Side-chain swaps in a nanobody against a VPLPA-CTERM domain protein

A lone arginine stood among the acidic and aromatic side chains at the binding site of the target, a VPLPA-CTERM protein sorting domain-containing protein from Primorskyibacter. All structures and binding effects described here were computed, and none was measured.

Target: MGKFLAAAAVSALMTTGAYAATFSGSFALSGDAFSDPGLVVNADPMSHTGSFDLDVGDSITFDLFDIWTDENSVGSDDTVAQSIIADFNFTSPVVSGTLGGSSIGNRSFTGFYQSGSVSWGGPVSLAFGNGGQLDLELSDATFNRGNWWSTTPGDENGATIRLTATYVSESVSAVPLPASGLLLVAGLGGLAAARRRKKAS

Starting nanobody: EVQLVESGGGLVQAGGSLRLSCVASGITIENYRMAWYRQPPGNERDWVATITLFYIDYADSVKGRFTVSRDNAKNTLYLQMNSLEPEDTATYYCWDRYNNIWGQGTLVTVSS

In silico complex, binder last:
């Protein structure tokens, strides 16, 4: 008679599933690549606020911003790497992190073209709450590829940089046992104790 | 291959509304930086709006009147145009920046 409480209640409490979070915040670009010296690049947007939803255990890749140069050629001073920095600041969940990268002009007489390129040092891991983790990575790209004499300058010949976000682990908060869960545990203990007393008698 | 096909253009009176559609194939538009541009007769192509998974932006001239959205199940980008003015007369294009692919355009004419 008293054994059925334990089985039913324990089964109900053990269900879990993947949980989505909304990651709300902003990114902002900075670094030496956006001014002289070197190959000067532009980005659009340079910063923006927004959000995306992601289930724990999943990754998503999406376009974030465009990058290009208006310079029509890659001079010798343009082949020196310049910093480009992407700062991510999330307000929900609260976490921030920085992806560093570099932008460089390419002048390849063996490849027969001039271009710009950007590469990133990521991925970066952003820890939040209690055990939460979001990994961010930005795509490398080549932009404004022309010929051995020139680039193809301007936004229309630039590249789009993609963000890959991976929701590695959720933040775990203390989950208070519901009143029914406490009653279940007490019920299981009481049932086991009653069985022992009956068996002893 | 990537293809974009616009539709929904037509003739509308000033103050009216239209919804343009851009059906995509070969990409999942949710993940792409998609844009609406327009080309008024005899003029250059002007930016209208941009949508990514993260954010949406509008040109000042359309802000508050136009709304971009997408239906991921139909892989379709929308431009809802309200309070239309004769100055909105143009051929409207959708654009996938990443692949540098344009649609064929759909003509919108706003009569006074």
């Amino acid at each position: 008679m008293g054994k059925f409480l334990a089985a039913a209640a324990v089964s109900a409490l053990m269900t879990t599933g993947a949980y989505a979070a909304t990651f709300s915040g902003s990114f902002a670009l900075s670094g030496d690549a956006f001014s002289d010296p070197g190959l000067v690049v532009n980005a659009d947007p340079m910063s923006h606020t927004g959000s995306f939803d992601l289930d724990v255990g999943d990754s998503i890749t999406f376009d974030l911003f465009d990058i290009w140069t208006d310079e029509n050629s890659v001079g010798s001073d343009d082949t020196v790497a310049q910093s480009i920095i992407a700062d991510f600041n999330f307000t929900s969940p609260v976490v921030s992190g920085t992806l560093g990268g570099s932008s460089i002009g390419n002048r390849s007489f063996t490849g027969f073209y001039q271009s710009g390129s950007v590469s990133w040092g990521g991925p970066v891991s952003l820890a939040f709450g209690n055990g939460g983790q979001l990994d961010l990575e930005l795509s490398d790209a080549t932009f404004n590829r022309g010929n051995w004499w020139s680039t193809t300058p301007g936004d229309e010949n630039g590249a789009t940089i993609r963000l890959t976000a991976t929701y590695v682990s959720e933040s775990v908060s203390a989950v208070p046992l519901p009143a029914s869960g406490l009653l279940l545990v007490a019920g299981l203990g009481g049932l086991a104790a009653a069985r022992r007393r009956k068996k002893a008698s | 291959e990537v293809q974009l096909v616009e539709s929904g253009g037509g003739l509308v009176q000033a103050g009216g509304s239209l919804r343009l559609s851009c059906v995509a194939s070969g990409i999942t538009i949710e993940n792409y930086r998609m844009a609406w541009y327009r080309q008024p007769p005899g003029n250059e192509r002007d930016w209208v709006a941009t949508i990514t998974l993260f954010y949406i932006d509008y040109a000042d001239s359309v802000k508050g009147r136009f709304t971009v959205s997408r239906d991921n199940a139909k892989n379709t980008l929308y431009l809802q145009m309200n309070s239309l003015e004769p100055e909105d007369t143009a051929t409207y294009y959708c654009w996938d920046r990443y692949n540098n692919i344009w649609g064929q355009g759909t003509l919108v004419t706003v009569s006074s």

Numbering ran sequentially along each chain, without an antibody scheme. The site consisted mostly of strands, with the target's F27, F52, I60, F62 and L64 providing nonpolar surface and D44, D63, D66 and R162 providing charge. Each variant made one swap in the nanobody and was compared with the current lead, initially the starting design.

(1) L53M, in CDR2, left predicted binding essentially unchanged. Leucine lay against the target's I60 and F62, and methionine kept those contacts while also reaching F52. Either nonpolar side chain appeared to suit this patch, and leucine stayed.

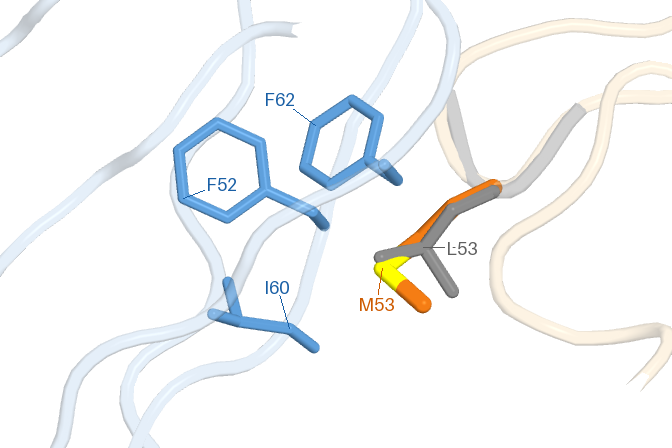
L53M beside target F52, I60 and F62, with the old side chain gray, the new one orange and target residues blue. Throughout, dashed lines are the polar contacts of just the one model drawn; a bond that most other predictions lack is treated as absent in the text.

(2) N31G, in CDR1, was neutral in the prediction and was not kept. Glycine gave up asparagine's contact with target F62, retained the backbone hydrogen bond to D63 and added one from its backbone to R162. Elsewhere, the nanobody's Y55 lost its bond to the backbone of target L64.

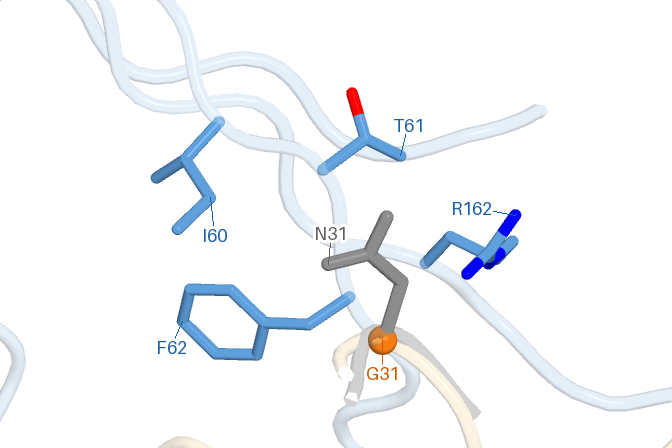
N31G with target I60, T61, F62 and R162.

(3) N31T gave a predicted gain and became the current lead. Threonine preserved the backbone bond to target D63 and extended the packing from F62 alone to I60 and T61. Its branched side chain favors an extended backbone and carries a methyl group, which probably suited this strand.

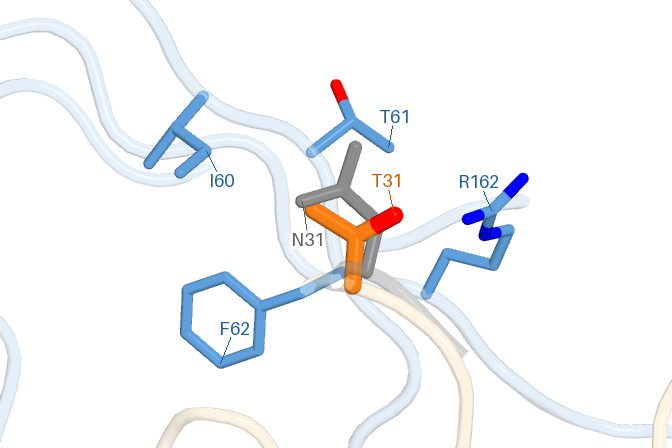
N31T with target I60, T61, F62 and R162.

(4) D57Y, in CDR2, made no clear difference to predicted binding. Aspartate had hydrogen-bonded to target H48, whereas tyrosine rested against H48 and bonded to D44. One polar contact apparently substituted for the other, and aspartate was retained.

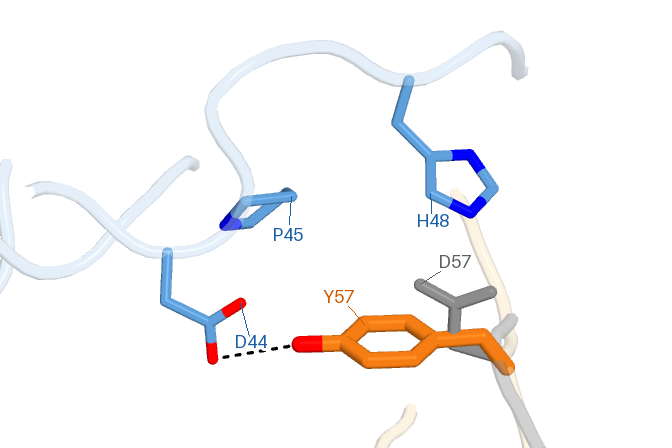
D57Y near target D44, P45 and H48.

(5) With Y32F, in CDR1, the prediction stayed level. Y32 had bonded to target R162 in the starting design, but in the current lead it only grazed D63 and R162, as did phenylalanine. The hydroxyl therefore seemed dispensable. The nanobody's T31 gained a backbone bond to R162, but the swap was not adopted.

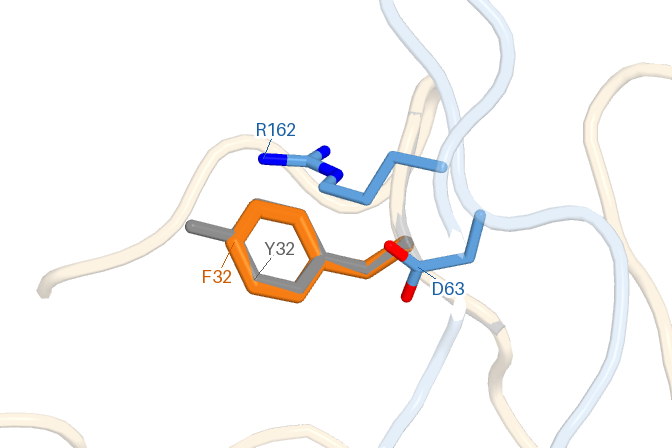
Y32F near target D63 and R162.

(6) Y98R, in CDR3, produced a predicted gain and joined N31T in the current lead. Tyrosine had packed against target T160 and R162. Arginine held on to T160 and formed a salt bridge with D63, which presumably outweighed the cost of placing a positive charge near R162.

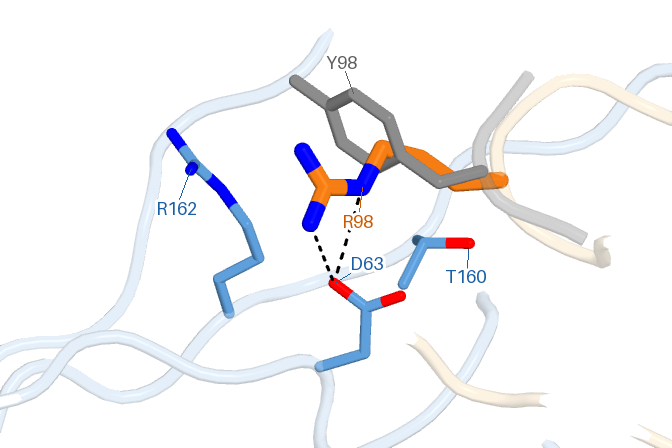
Y98R among target D63, T160 and R162.

(7) Y55I, in CDR2, caused a large predicted loss. Tyrosine lay against target P45 and H48 and hydrogen-bonded to the backbone of L64. Isoleucine touched F27 and H48 but lost both P45 and the bond, suggesting that the position needed the ring's reach and its polar tip.

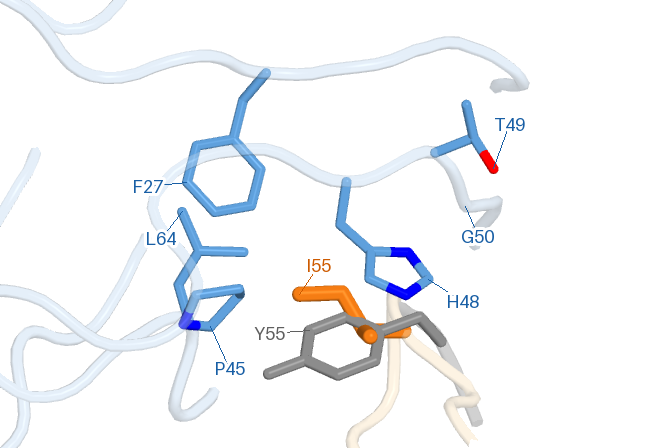
Y55I with target F27, P45, H48, T49, G50 and L64.

(8) A predicted loss followed R98K. Lysine remained close to the like charge of target R162, without arginine's salt bridge to D63 or its contact with T160. New bonds from the nanobody's T31 to R162 did not make up the difference. Positive charge alone was evidently insufficient.

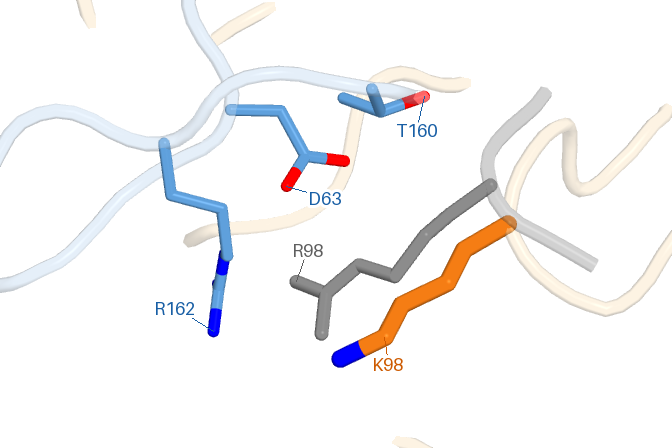
R98K among target D63, T160 and R162.

(9) D57L registered a predicted loss. Leucine replaced the hydrogen bond to target H48 with simple packing, while the nanobody's Y55 gained contacts with F27 and L64. Since aspartate and tyrosine had fared alike, a hydrogen-bonding group may have mattered more here than charge or size.

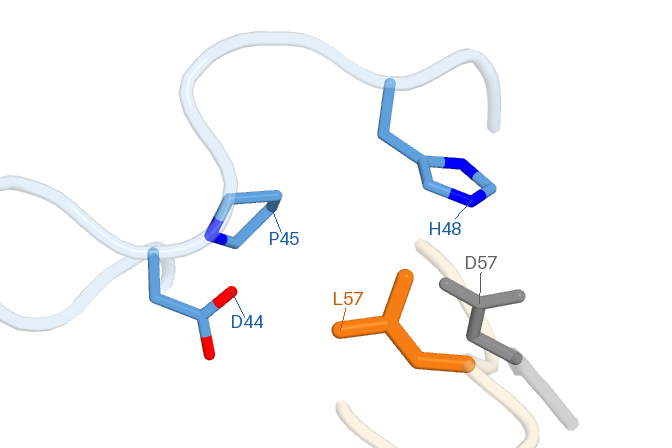
D57L near target D44, P45 and H48.

(10) R98Q also came out as a predicted loss. Glutamine avoided the charge repulsion with target R162, but reduced the D63 salt bridge to a neutral hydrogen bond and no longer packed against T160. Added contacts from the nanobody's T31 to R162, and from its R97 to D155, apparently fell short of compensating.

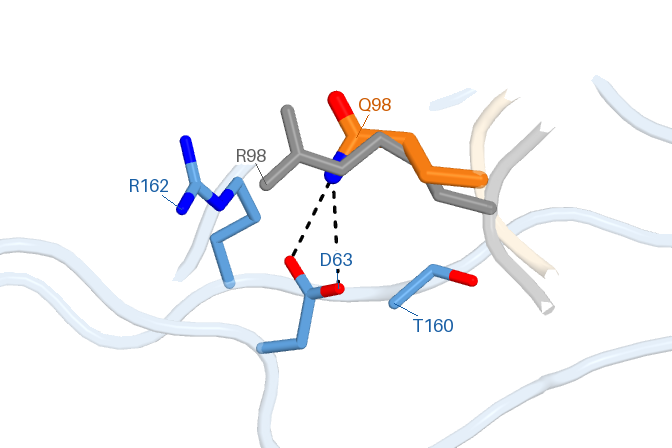
R98Q among target D63, T160 and R162.

(11) For F54L, in CDR2, the predicted loss was large. Phenylalanine was surrounded by target F27, T49, G50, S51, F52, F62 and L64, and its backbone bonded to that of S51. Leucine kept only the packing with F27, G50 and S51. It was probably too small to fill this aromatic-lined pocket.

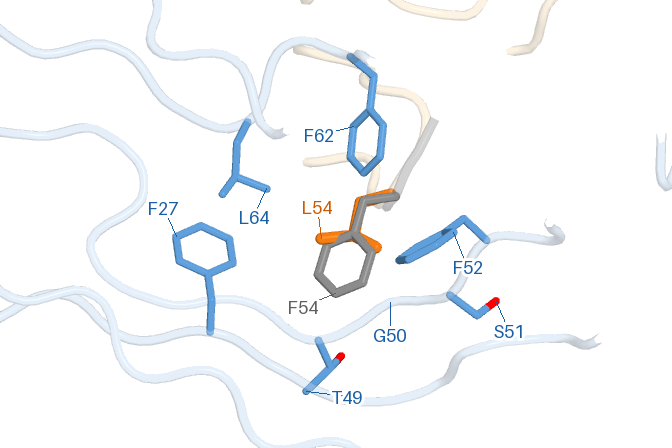
F54L with target F27, T49, G50, S51, F52, F62 and L64.

(12) L53G brought a large predicted loss. In the current lead, leucine covered target F52, I60 and F62; glycine merely brushed the surface, and the nanobody's Y55 lost its bond to L64. Given the tolerance of methionine, the likely cause was missing nonpolar bulk, perhaps compounded by a more flexible loop.

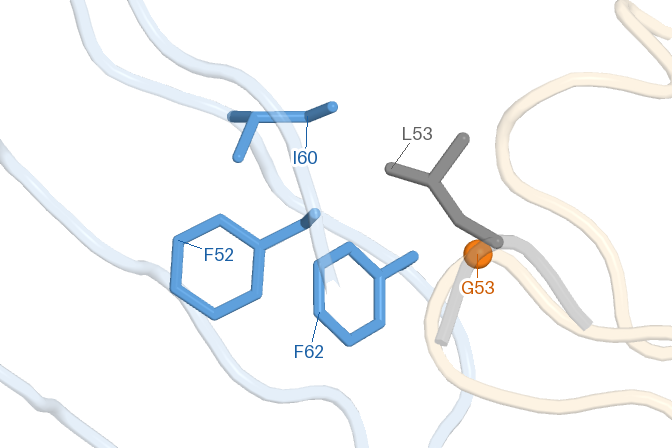
L53G beside target F52, I60 and F62.

(13) R33L, in CDR1, had no appreciable predicted effect. Leucine forfeited arginine's salt bridges to target D44 and D66 and its bond to the D44 backbone, keeping the packing and backbone-mediated bond with D63. The contacts did not explain why so much could be removed at so little cost. Arginine remained in the current lead.

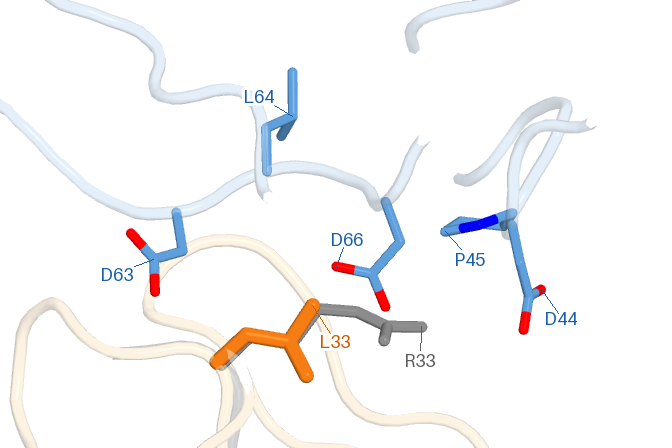
R33L with target D44, P45, D63, L64 and D66.

(14) L53M, now on the N31T+Y98R background, was again neutral in the prediction. This time leucine reached target F52, while methionine touched only I60 and F62. The F52 contact thus did not seem decisive, and leucine was kept.

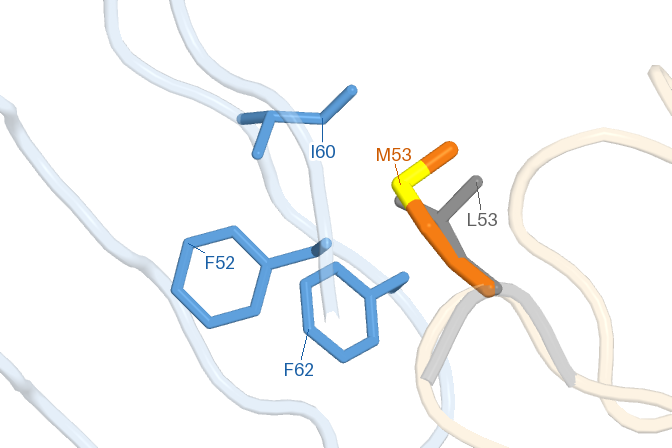
L53M beside target F52, I60 and F62.

(15) R98F led to a predicted loss. Phenylalanine packed against target T160 and R162, much as the original tyrosine had, but could not pair with D63. Of the residues tried here, only arginine combined that salt bridge with T160 packing, a plausible reason for its advantage.

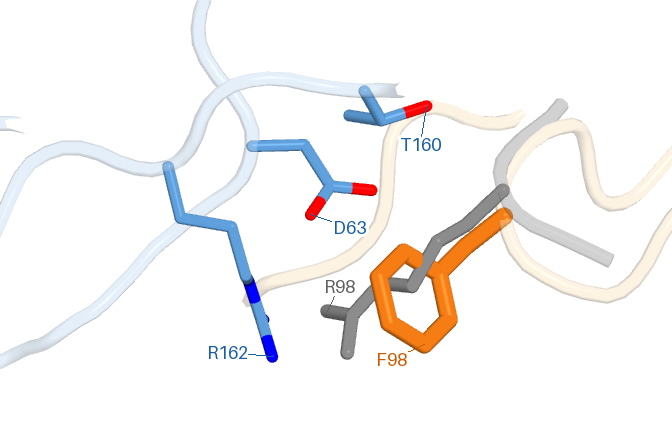
R98F among target D63, T160 and R162.

(16) R97H, in CDR3, yielded a predicted gain and entered the current lead. Histidine still packed against target D66, with a hydrogen bond replacing arginine's salt bridge. The nanobody's W95 and N100 gained contact with loop residue E156, while its R33 stopped packing against D66. The smaller side chain may have let CDR3 settle closer to that loop.

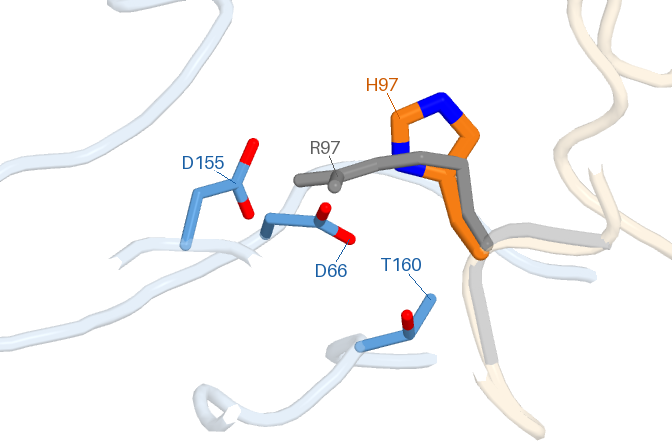
R97H near target D66, D155 and T160.

(17) Y55D gave a large predicted loss. The variant could not be placed on the target with confidence, so its contacts were unknown. Short, charged aspartate presumably could not reproduce tyrosine's packing on target P45 and H48 or reach the L64 backbone, consistent with the isoleucine result.

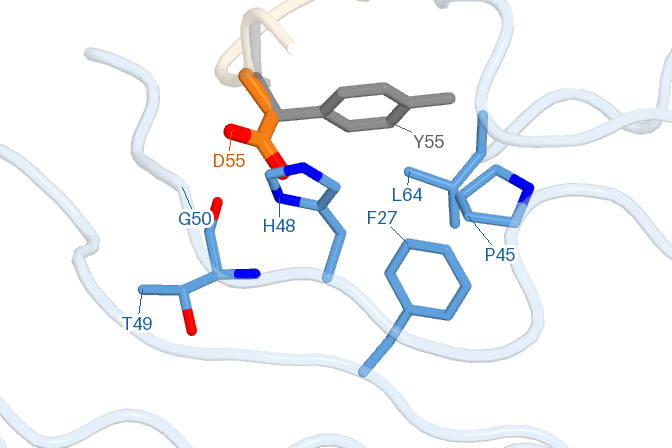
Y55D laid onto the earlier design's pose, with target F27, P45, H48, T49, G50 and L64.

The best design was N31T+R97H+Y98R, which showed a large predicted gain over the start and a confidently modelled interface.

Final nanobody: EVQLVESGGGLVQAGGSLRLSCVASGITIETYRMAWYRQPPGNERDWVATITLFYIDYADSVKGRFTVSRDNAKNTLYLQMNSLEPEDTATYYCWDHRNNIWGQGTLVTVSS

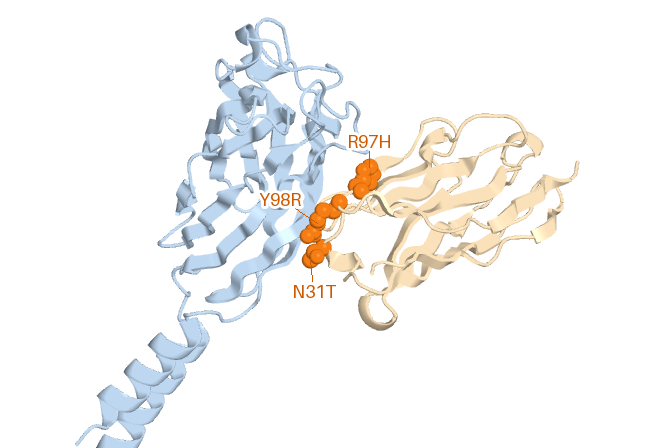
The final complex, with the target pale blue, the nanobody pale orange and the side chains that differ from the start as orange spheres.

Overall, the predictions favored an interface anchored by CDR2. The nanobody needed a bulky nonpolar residue at 53, leucine or methionine, over target I60 and F62; phenylalanine at 54, in the pocket lined by F27, F52, F62 and L64; and tyrosine at 55, spanning P45, H48 and the L64 backbone. Around this core, the preferred residues were threonine at 31 along the I60–D63 strand, histidine at 97 against D66, and arginine at 98 paired with D63. Position 57 did better with a side chain capable of hydrogen bonding, although D57 only packed against target H48 in the final model. Positions 32 and 33 tolerated the swaps tried.

The changes to avoid, by these predictions, were stripping the side chain from 53, replacing the rings at 54 or 55 with smaller groups, placing leucine at 57, and exchanging R98 for residues that gave up its salt bridge, even positively charged lysine.